# Designing a minibinder against pleckstrin homology domain-containing family F member 2

The target was this protein from Pancrustacea, or possibly one domain of it: MVDQLVNTDIDKKRIAFVESCFGSAGLPLAVKGRVLVGEGILTKACRKKPKPRQFFLFDDIVVYGNILINKKKYNKQRVIPLEEVKLQSLEDDGQFRNGWLICTRGKSFAVYAATAKEKDDWMSHIQRCIDDLLSSSGKKTI

The starting binder had 69 residues: ESVFEFKMKAIDELKKKGATQISFFYEKAPGGTIVKIYVFAKDQEKVKDLKEKVSKRMNEMLREEYLNQ

Predicted structure:
């Protein structure tokens, strides 16, 4: 119990830092027990051409946004609950390599990592968060 | 200096050496949180030593943060 409470304060500070990167236009991200799991730039498929986006993986949501010129600041925040997410690996296709689909209830989109190893680690961390979330909620089915 | 302030400076230094993609993964472990870092650059040899130094320092800072709470 005590070790869990100590980790909660540290996790709150990490979440607050992410919030500060989105400024006053960002949605609040602090929720009891939420943990930052990963962060980095992924190339996201968009209507005209792929674009870099900053991603933050938490144990229950994925957050991403547009990267501002001054770097380390982001806007156009998007929040996707992981309970709505399924992942699908994509085969390499010309210049579009190391990609996977993030399938949501609303829209699905492709993202691409720089290397196959980075792709595998992103997908495994996201999938672990999904599996843990479903197990703790009792939504896992036979 | 917080681990996140150090991270921001480290990202700048890695980019100066040619890093184009940088990712961080935070994992629970005995004794707190550890971080795993991925750095991609056109010339990977130019970023290798700095990446290792950054990884070591951030993990030291994360452990210190845990022990001081």
């Amino acid at each position: 119990m005590v070790d869990q409470l100590v980790n909660t304060d540290i996790d709150k500070k990490r979440i607050a830092f992410v919030e500060s990167c989105f400024g006053s236009a960002g949605l609040p991200l602090a929720v009891k027990g939420r943990v930052l799991v990963g962060e980095g730039i992924l190339t996201k498929a968009c209507r005209k051409k792929p674009k870099p986006r900053q991603f933050f993986l938490f144990d229950d949501i994925v957050v991403y946004g547009n990267i501002l010129i001054n770097k380390k600041k982001y806007n156009k925040q998007r929040v996707i609950p992981l309970e709505e997410v399924k992942l699908q690996s994509l085969e390499d296709d010309g210049q579009f390599r190391n990609g996977w689909l993030i399938c949501t209830r609303g829209k699905s989109f492709a993202v691409y990592a720089a290397t196959a190893k980075e792709k595998d680690d992103w997908m495994s961390h996201i999938q672990r968060c999904i599996d843990d979330l479903l197990s703790s909620s009792g939504k896992k089915t036979i | 200096e917080s681990v996140f302030e150090f991270k921001m400076k480290a990202i700048d230094e890695l980019k100066k050496k040619g890093a184009t993609q940088i990712s961080f993964f935070y994992e629970k472990a005995p004794g707190g949180t550890i971080v795993k870092i991925y750095v991609f650059a056109k010339d990977q040899e130019k970023v290798k030593d700095l990446k290792e130094k950054v990884s070591k320092r951030m993990n030291e800072m994360l452990r210190e943060e845990y022990l001081n709470q």

The site centred on a target strand running through Val37, Gly38 and Glu39, which paired with the binder's first strand through backbone hydrogen bonds. On one side lay a target helix bearing Asp121, Trp122 and His125. On the other lay a helix bearing Arg14 and Phe17, and a loop bearing Lys72.

All structures and effects described here came from a predictive model, and real binding may differ. Each design was made from the best one so far, called the template, and compared with it.

## The binder's sheet

F25I presumably made the binder far inferior to the template at binding the target. In the first strand, the binder's Phe25 had rested against the target's Asp121, Trp122 and His125. Isoleucine kept the last two but lost Asp121, and the binder's Phe40 slipped off the target's Thr115. A side chain that branches close to the backbone may have covered this helix poorly.

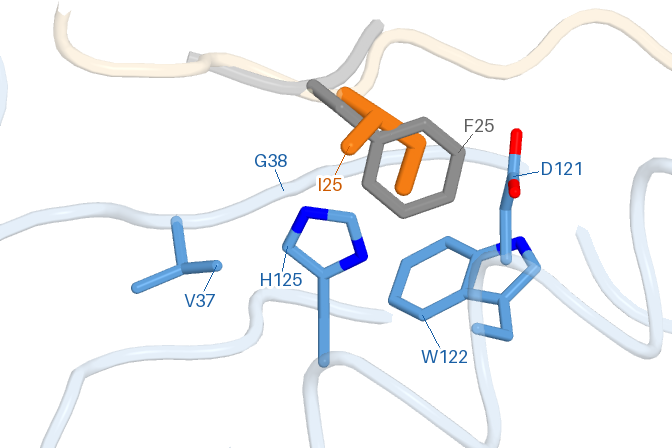
F25I beside the target's Asp121, Trp122 and His125, with the old side chain gray, the new one orange and target residues blue. These views use one predicted model apiece and draw its polar contacts as dashes; the text follows the consensus of the predictions, so the two can differ.

Per the model, binding after F25L moved neither up nor down, and the template stayed. Leucine, which branches one carbon farther out than isoleucine, reached the same target residues as phenylalanine, although some contacts shifted elsewhere. Position 25 therefore appeared to need hydrophobic reach and shape more than an aromatic ring.

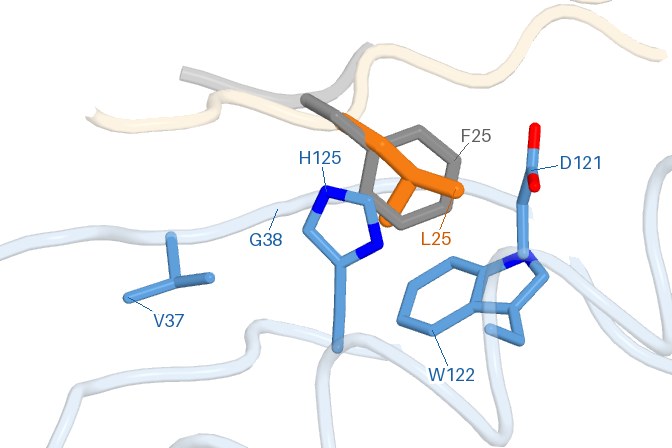
F25L with the target's Asp121, Trp122 and His125.

The pair I11K and Y26D seemed, in the prediction, to hurt binding badly. The binder's Tyr26 had lain along the target from Leu36 to Glu39 and hydrogen-bonded to Glu39. Aspartate kept the backbone bond to Val37 but gave up that coverage. New salt bridges, from binder Asp26 to target Arg14 and from binder Lys11 to target Glu39, apparently could not replace the ring, though neither edit was tested alone.

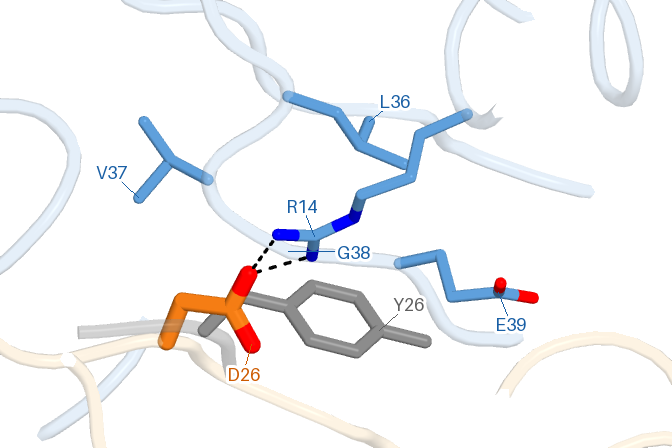
Y26D with the target's Arg14 and Leu36 to Glu39.

Together, Y38F and Q69M were predicted to disfavor binding. In the second strand, phenylalanine still touched the target's Lys117 and Asp121 but lacked the hydroxyl that had bonded to Asp121. Methionine at the binder's tail added contact with the target's Val6. The missing hydrogen bond was a plausible cause, but not an isolated one.

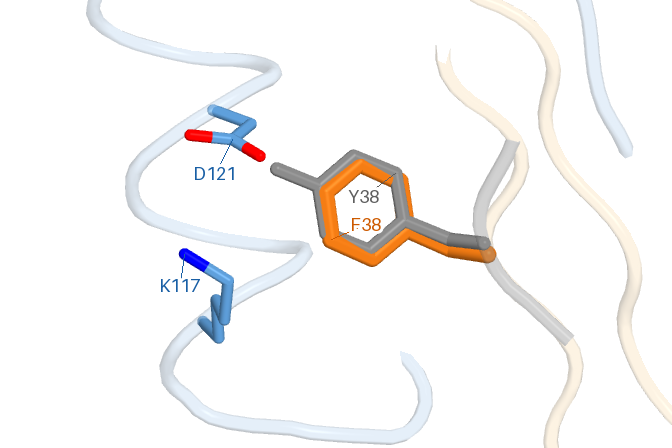
Y38F with the target's Lys117 and Asp121.

With F40T and Q69A present, the binder's grip was expected to hold steady. Threonine kept contact with the target's Ala114 while releasing Thr115, and the terminal alanine touched the target's Val6 instead of Ile10. Neither position seemed to require a large side chain. The starting design remained the template.

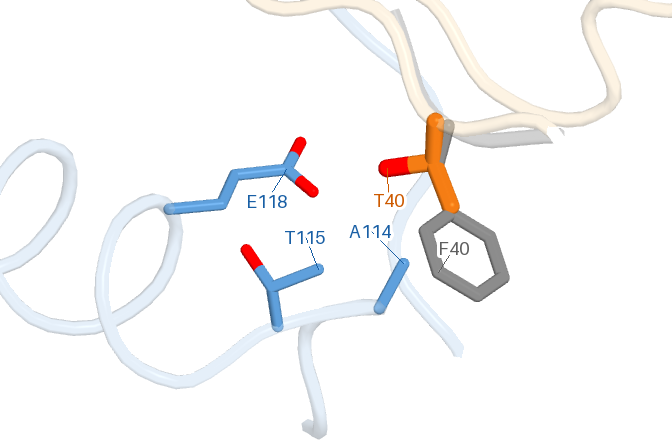
F40T with the target's Ala114, Thr115 and Glu118.

## The binder's helices and their neighbors

K15F presumably made the binder superior to the template. Lys15, in the binder's first helix, had made no lasting contact, whereas phenylalanine settled against the target's Ile41 and Lys71. The binder's Ile22 also gained a backbone hydrogen bond with Ile41, and its Gln21 bonded to the backbone of the target's Ala114. The ring probably covered a nonpolar patch and helped extend the strand pairing. This design became the template.

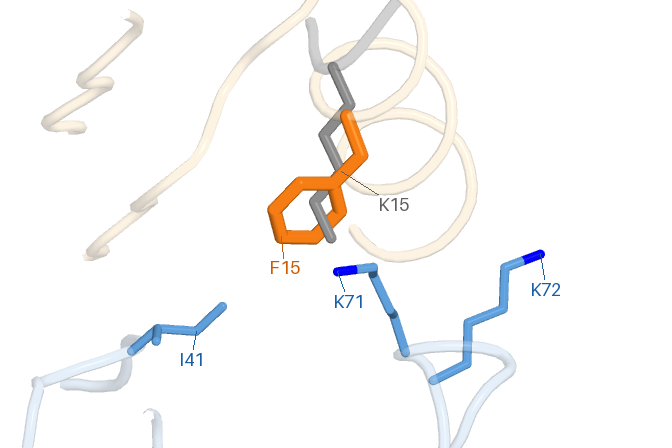
K15F with the target's Ile41, Lys71 and Lys72.

Modelled binding moved sharply downward after I22E and Q69E. Glutamate at position 22 touched the target's Lys71 but lost the backbone bond to Ile41, and contacts along the binder's first helix shifted. At the tail, glutamate gave up Gln69's contacts with the target's Asn7 and Ile10. Either disrupted pairing or the detached tail could have been responsible.

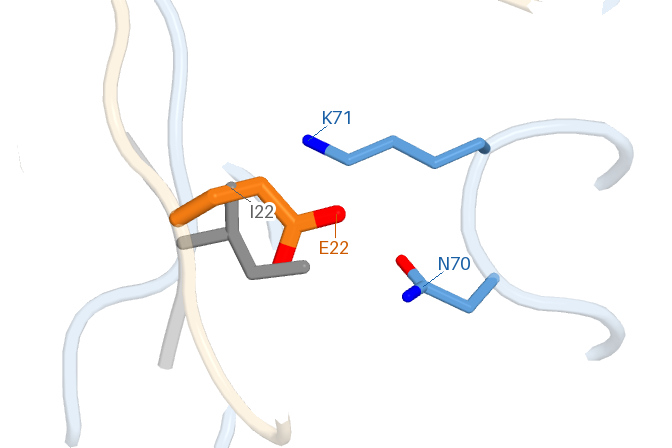
I22E with the target's Asn70 and Lys71.

F15V with Y66Q appeared to do serious harm to predicted binding. Valine did not reach the target's Ile41 or Lys71, and the hydrogen bonds that had arrived with Phe15 disappeared. This fitted a need for a large ring at position 15. However, Tyr66 may have supported the binder's own fold despite making no regular target contact, and its replacement only grazed the target's Asn7.

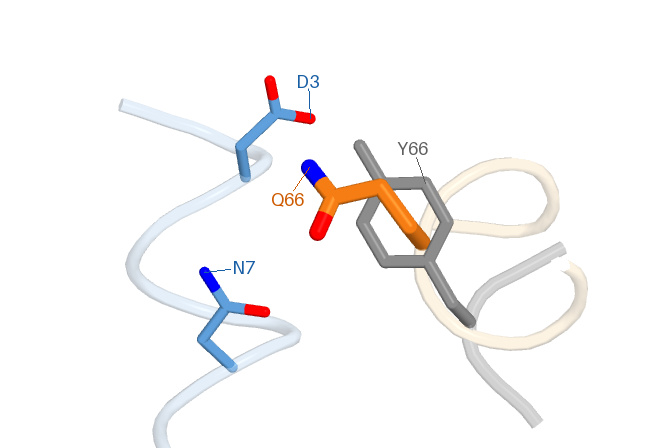
Y66Q with the target's Asp3 and Asn7.

T33H, in the second strand, was computed to disfavor binding. The binder's Thr33 had lain against the target's Arg14 and hydrogen-bonded to it, while histidine made only glancing contact. The bulkier ring probably fitted less well beside the arginine.

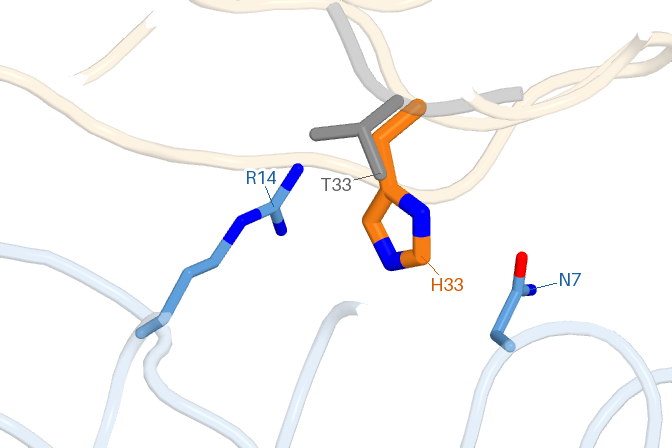
T33H with the target's Asn7 and Arg14.

Given M8A and Q69E, the binder's hold was expected to loosen greatly. The binder's Met8 had spanned the target's Phe17 and Lys72, and alanine reached neither. Glu69 lost the hydrogen bond to the target's Asn7 and sat near its Asp9, like charge against like. Both lost packing and repulsion were plausible causes. Because Q69E also accompanied I22E, it may have contributed to both declines.

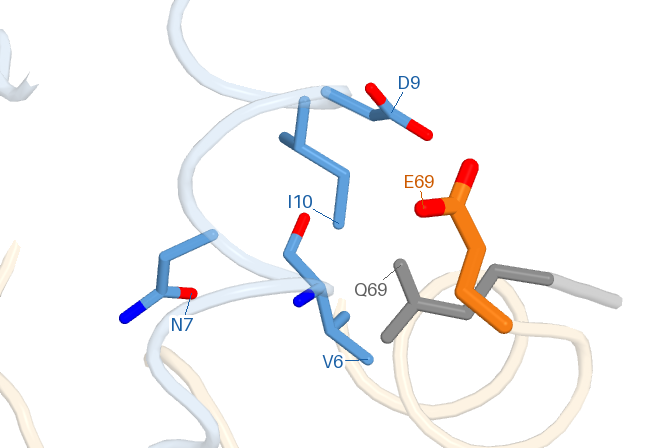
Q69E with the target's Val6, Asn7, Asp9 and Ile10.

## The polar contacts around the site

E27P presumably left the binder on par with the template, and it was not kept. Proline removed the hydrogen bond from the binder's Glu27 to the target's His125, while the binder's Lys36 gained a salt bridge with the target's Asp121. The lost bond was either of little value or offset by the new one.

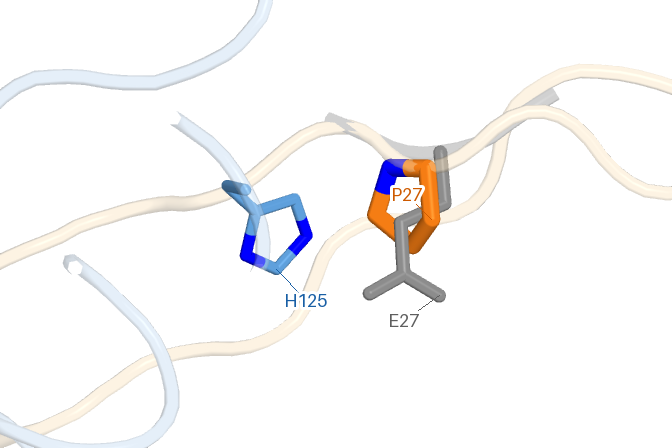
E27P with the target's His125.

Per the model, D12E and K28R together moved binding upward. In this template, the binder's Asp12 had merely touched the target's Lys72, and the longer glutamate formed a salt bridge with it. The binder's Lys28 had only brushed the target's Val35, whereas arginine met Asn7 and paired with Asp11. Both edits suited the local charge, and both were carried forward.

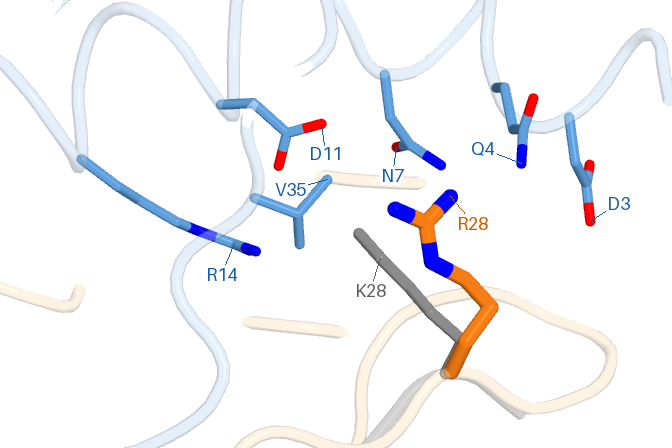
K28R with the target's Asn7, Asp11, Arg14 and Val35.

L62M with E65K, both in the second helix, seemed to hurt predicted binding severely. Position 62 remained in marginal contact with the target's Arg14. The charge reversal at position 65 broke a salt bridge to that arginine and placed lysine near the target's Lys13. Some first-helix contacts were also lost. An electrostatic mismatch at this basic patch was the likelier explanation.

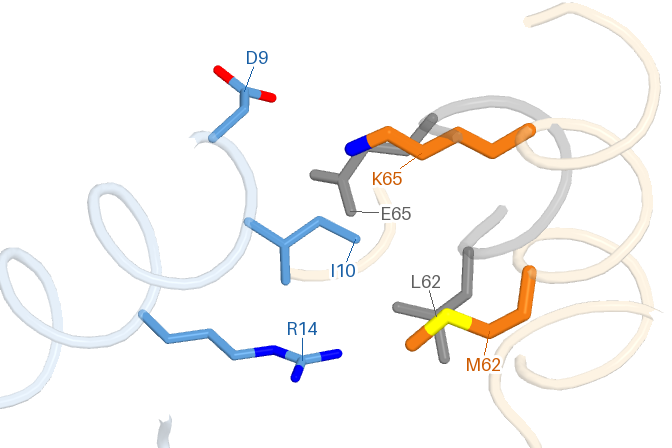
E65K and L62M with the target's Asp9, Ile10 and Arg14.

The reversion E12D was predicted to disfavor binding. Both acids formed a salt bridge with the target's Lys72 in this comparison, so the contacts did not explain the difference. Glutamate's longer reach or greater helix propensity may have mattered. With Arg28 unchanged, the result suggested that Glu12 had contributed to the earlier gain.

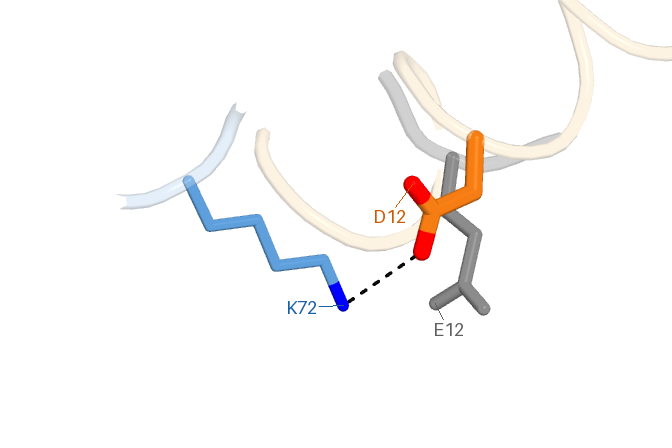
E12D with the target's Lys72.

With K7E, R28P and Y38V combined, the binder's hold was expected to loosen drastically, and the model could not place the binder reliably. In the template, Lys7 had paired with the target's Glu39, Arg28 with its Asp11, and Tyr38 had covered its Lys117, Glu118 and Asp121. Reversing a charge and replacing the other two side chains probably removed too much support, but the blame could not be divided.

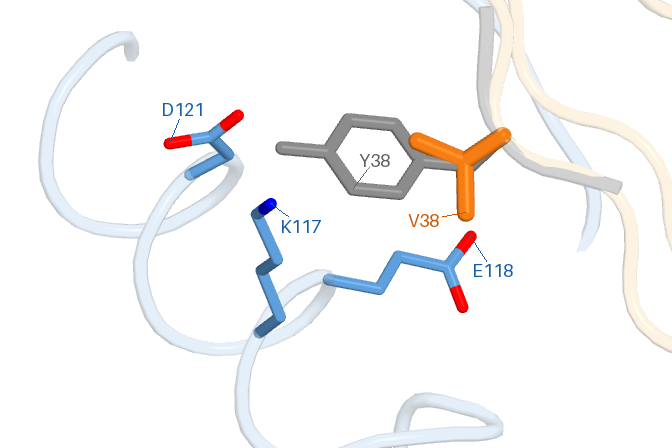
Y38V laid onto the earlier design's pose, with the target's Lys117, Glu118 and Asp121.

F4D, K9E and S55K together presumably made the binder superior to the template. The binder's Phe4 had touched the target's Arg14, Phe17 and Leu36. Aspartate gave up Leu36 but kept Phe17 and formed a salt bridge with Arg14, while the hydrogen bond from the binder's Thr33 to that arginine disappeared. Position 9, previously unengaged, now paired with the target's Lys72, and position 55 stayed clear of the target. Better charge matching was the likely benefit, although no edit was isolated. All three entered the template.

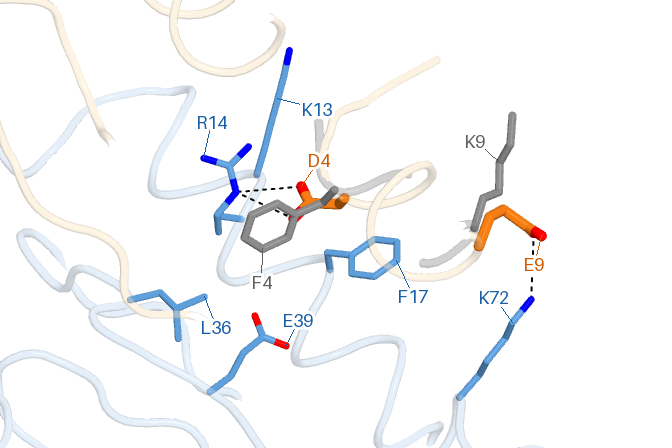
F4D and K9E with the target's Arg14, Phe17, Leu36 and Lys72.

Modelled binding after R28M moved neither up nor down, and arginine was retained. Methionine lost the salt bridge to the target's Asp11 and found no regular partner, while the binder's Gln69 gained contact with the target's Val6. The bridge therefore seemed dispensable in this template.

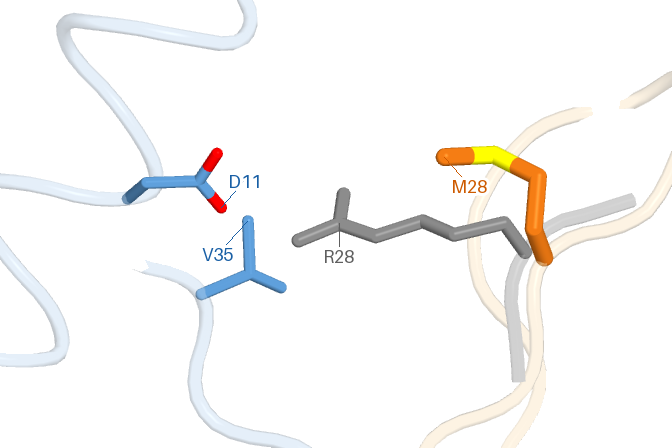
R28M with the target's Asp11 and Val35.

K7T with Y26K appeared to damage predicted binding greatly, leaving the binder's position uncertain. The binder's Lys7 and Tyr26 had both engaged the target's Glu39, and the tyrosine had also covered Leu36 to Gly38. As with Y26D, loss of the ring was a likely cause, but the accompanying edit prevented a firm assignment.

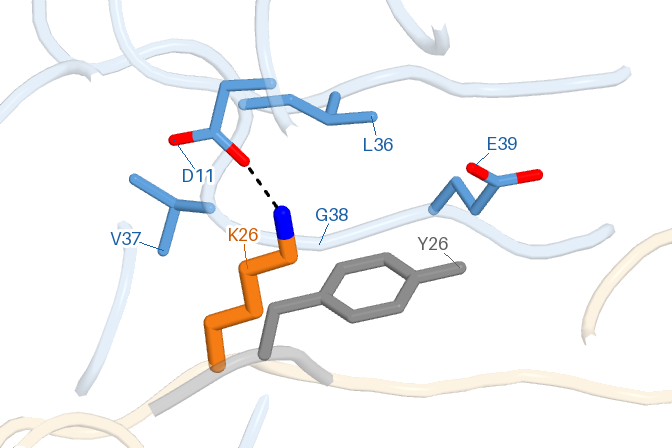
Y26K with the target's Asp11 and Leu36 to Glu39.

## What the target wants

The best design carried F4D, K9E, D12E, K15F, K28R and S55K, and was predicted to bind far better than the start, with a confidently modelled interface: ESVDEFKMEAIEELFKKGATQISFFYERAPGGTIVKIYVFAKDQEKVKDLKEKVKKRMNEMLREEYLNQ

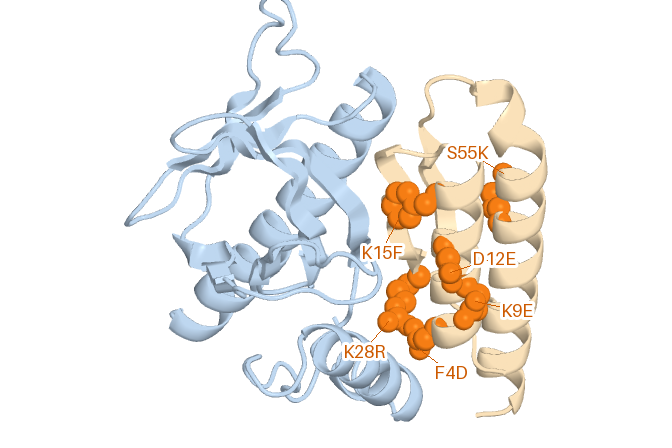
The final complex, with the target pale blue, the binder pale orange and side chains that differ from the start as orange spheres.

The predictions favored a binder strand paired with the target's Val37, Glu39 and Ile41 and flanked by large side chains. Single edits supported phenylalanine at binder position 15, against the target's Ile41 and Lys71, and phenylalanine or leucine at position 25, against the helix bearing Trp122. Combined edits argued, less directly, for keeping the binder's Met8, Ile22, Tyr26 and Tyr38.

Around this core, the predictions favored matched charges: binder Asp4 and Glu65 facing the target's Arg14, binder Glu9 and Glu12 facing its Lys72, and binder Lys7 facing its Glu39. Of these, only the preference for glutamate over aspartate at position 12 was isolated. Binder positions 27, 28 and 40 tolerated some substitution.

The model disfavored isoleucine at binder position 25 and histidine at 33. Designs also fared poorly when they shrank the side chain at 8 or 15, put a charge at 22 or 26, or brought like charges together, as with lysine at 65 or glutamate at 69.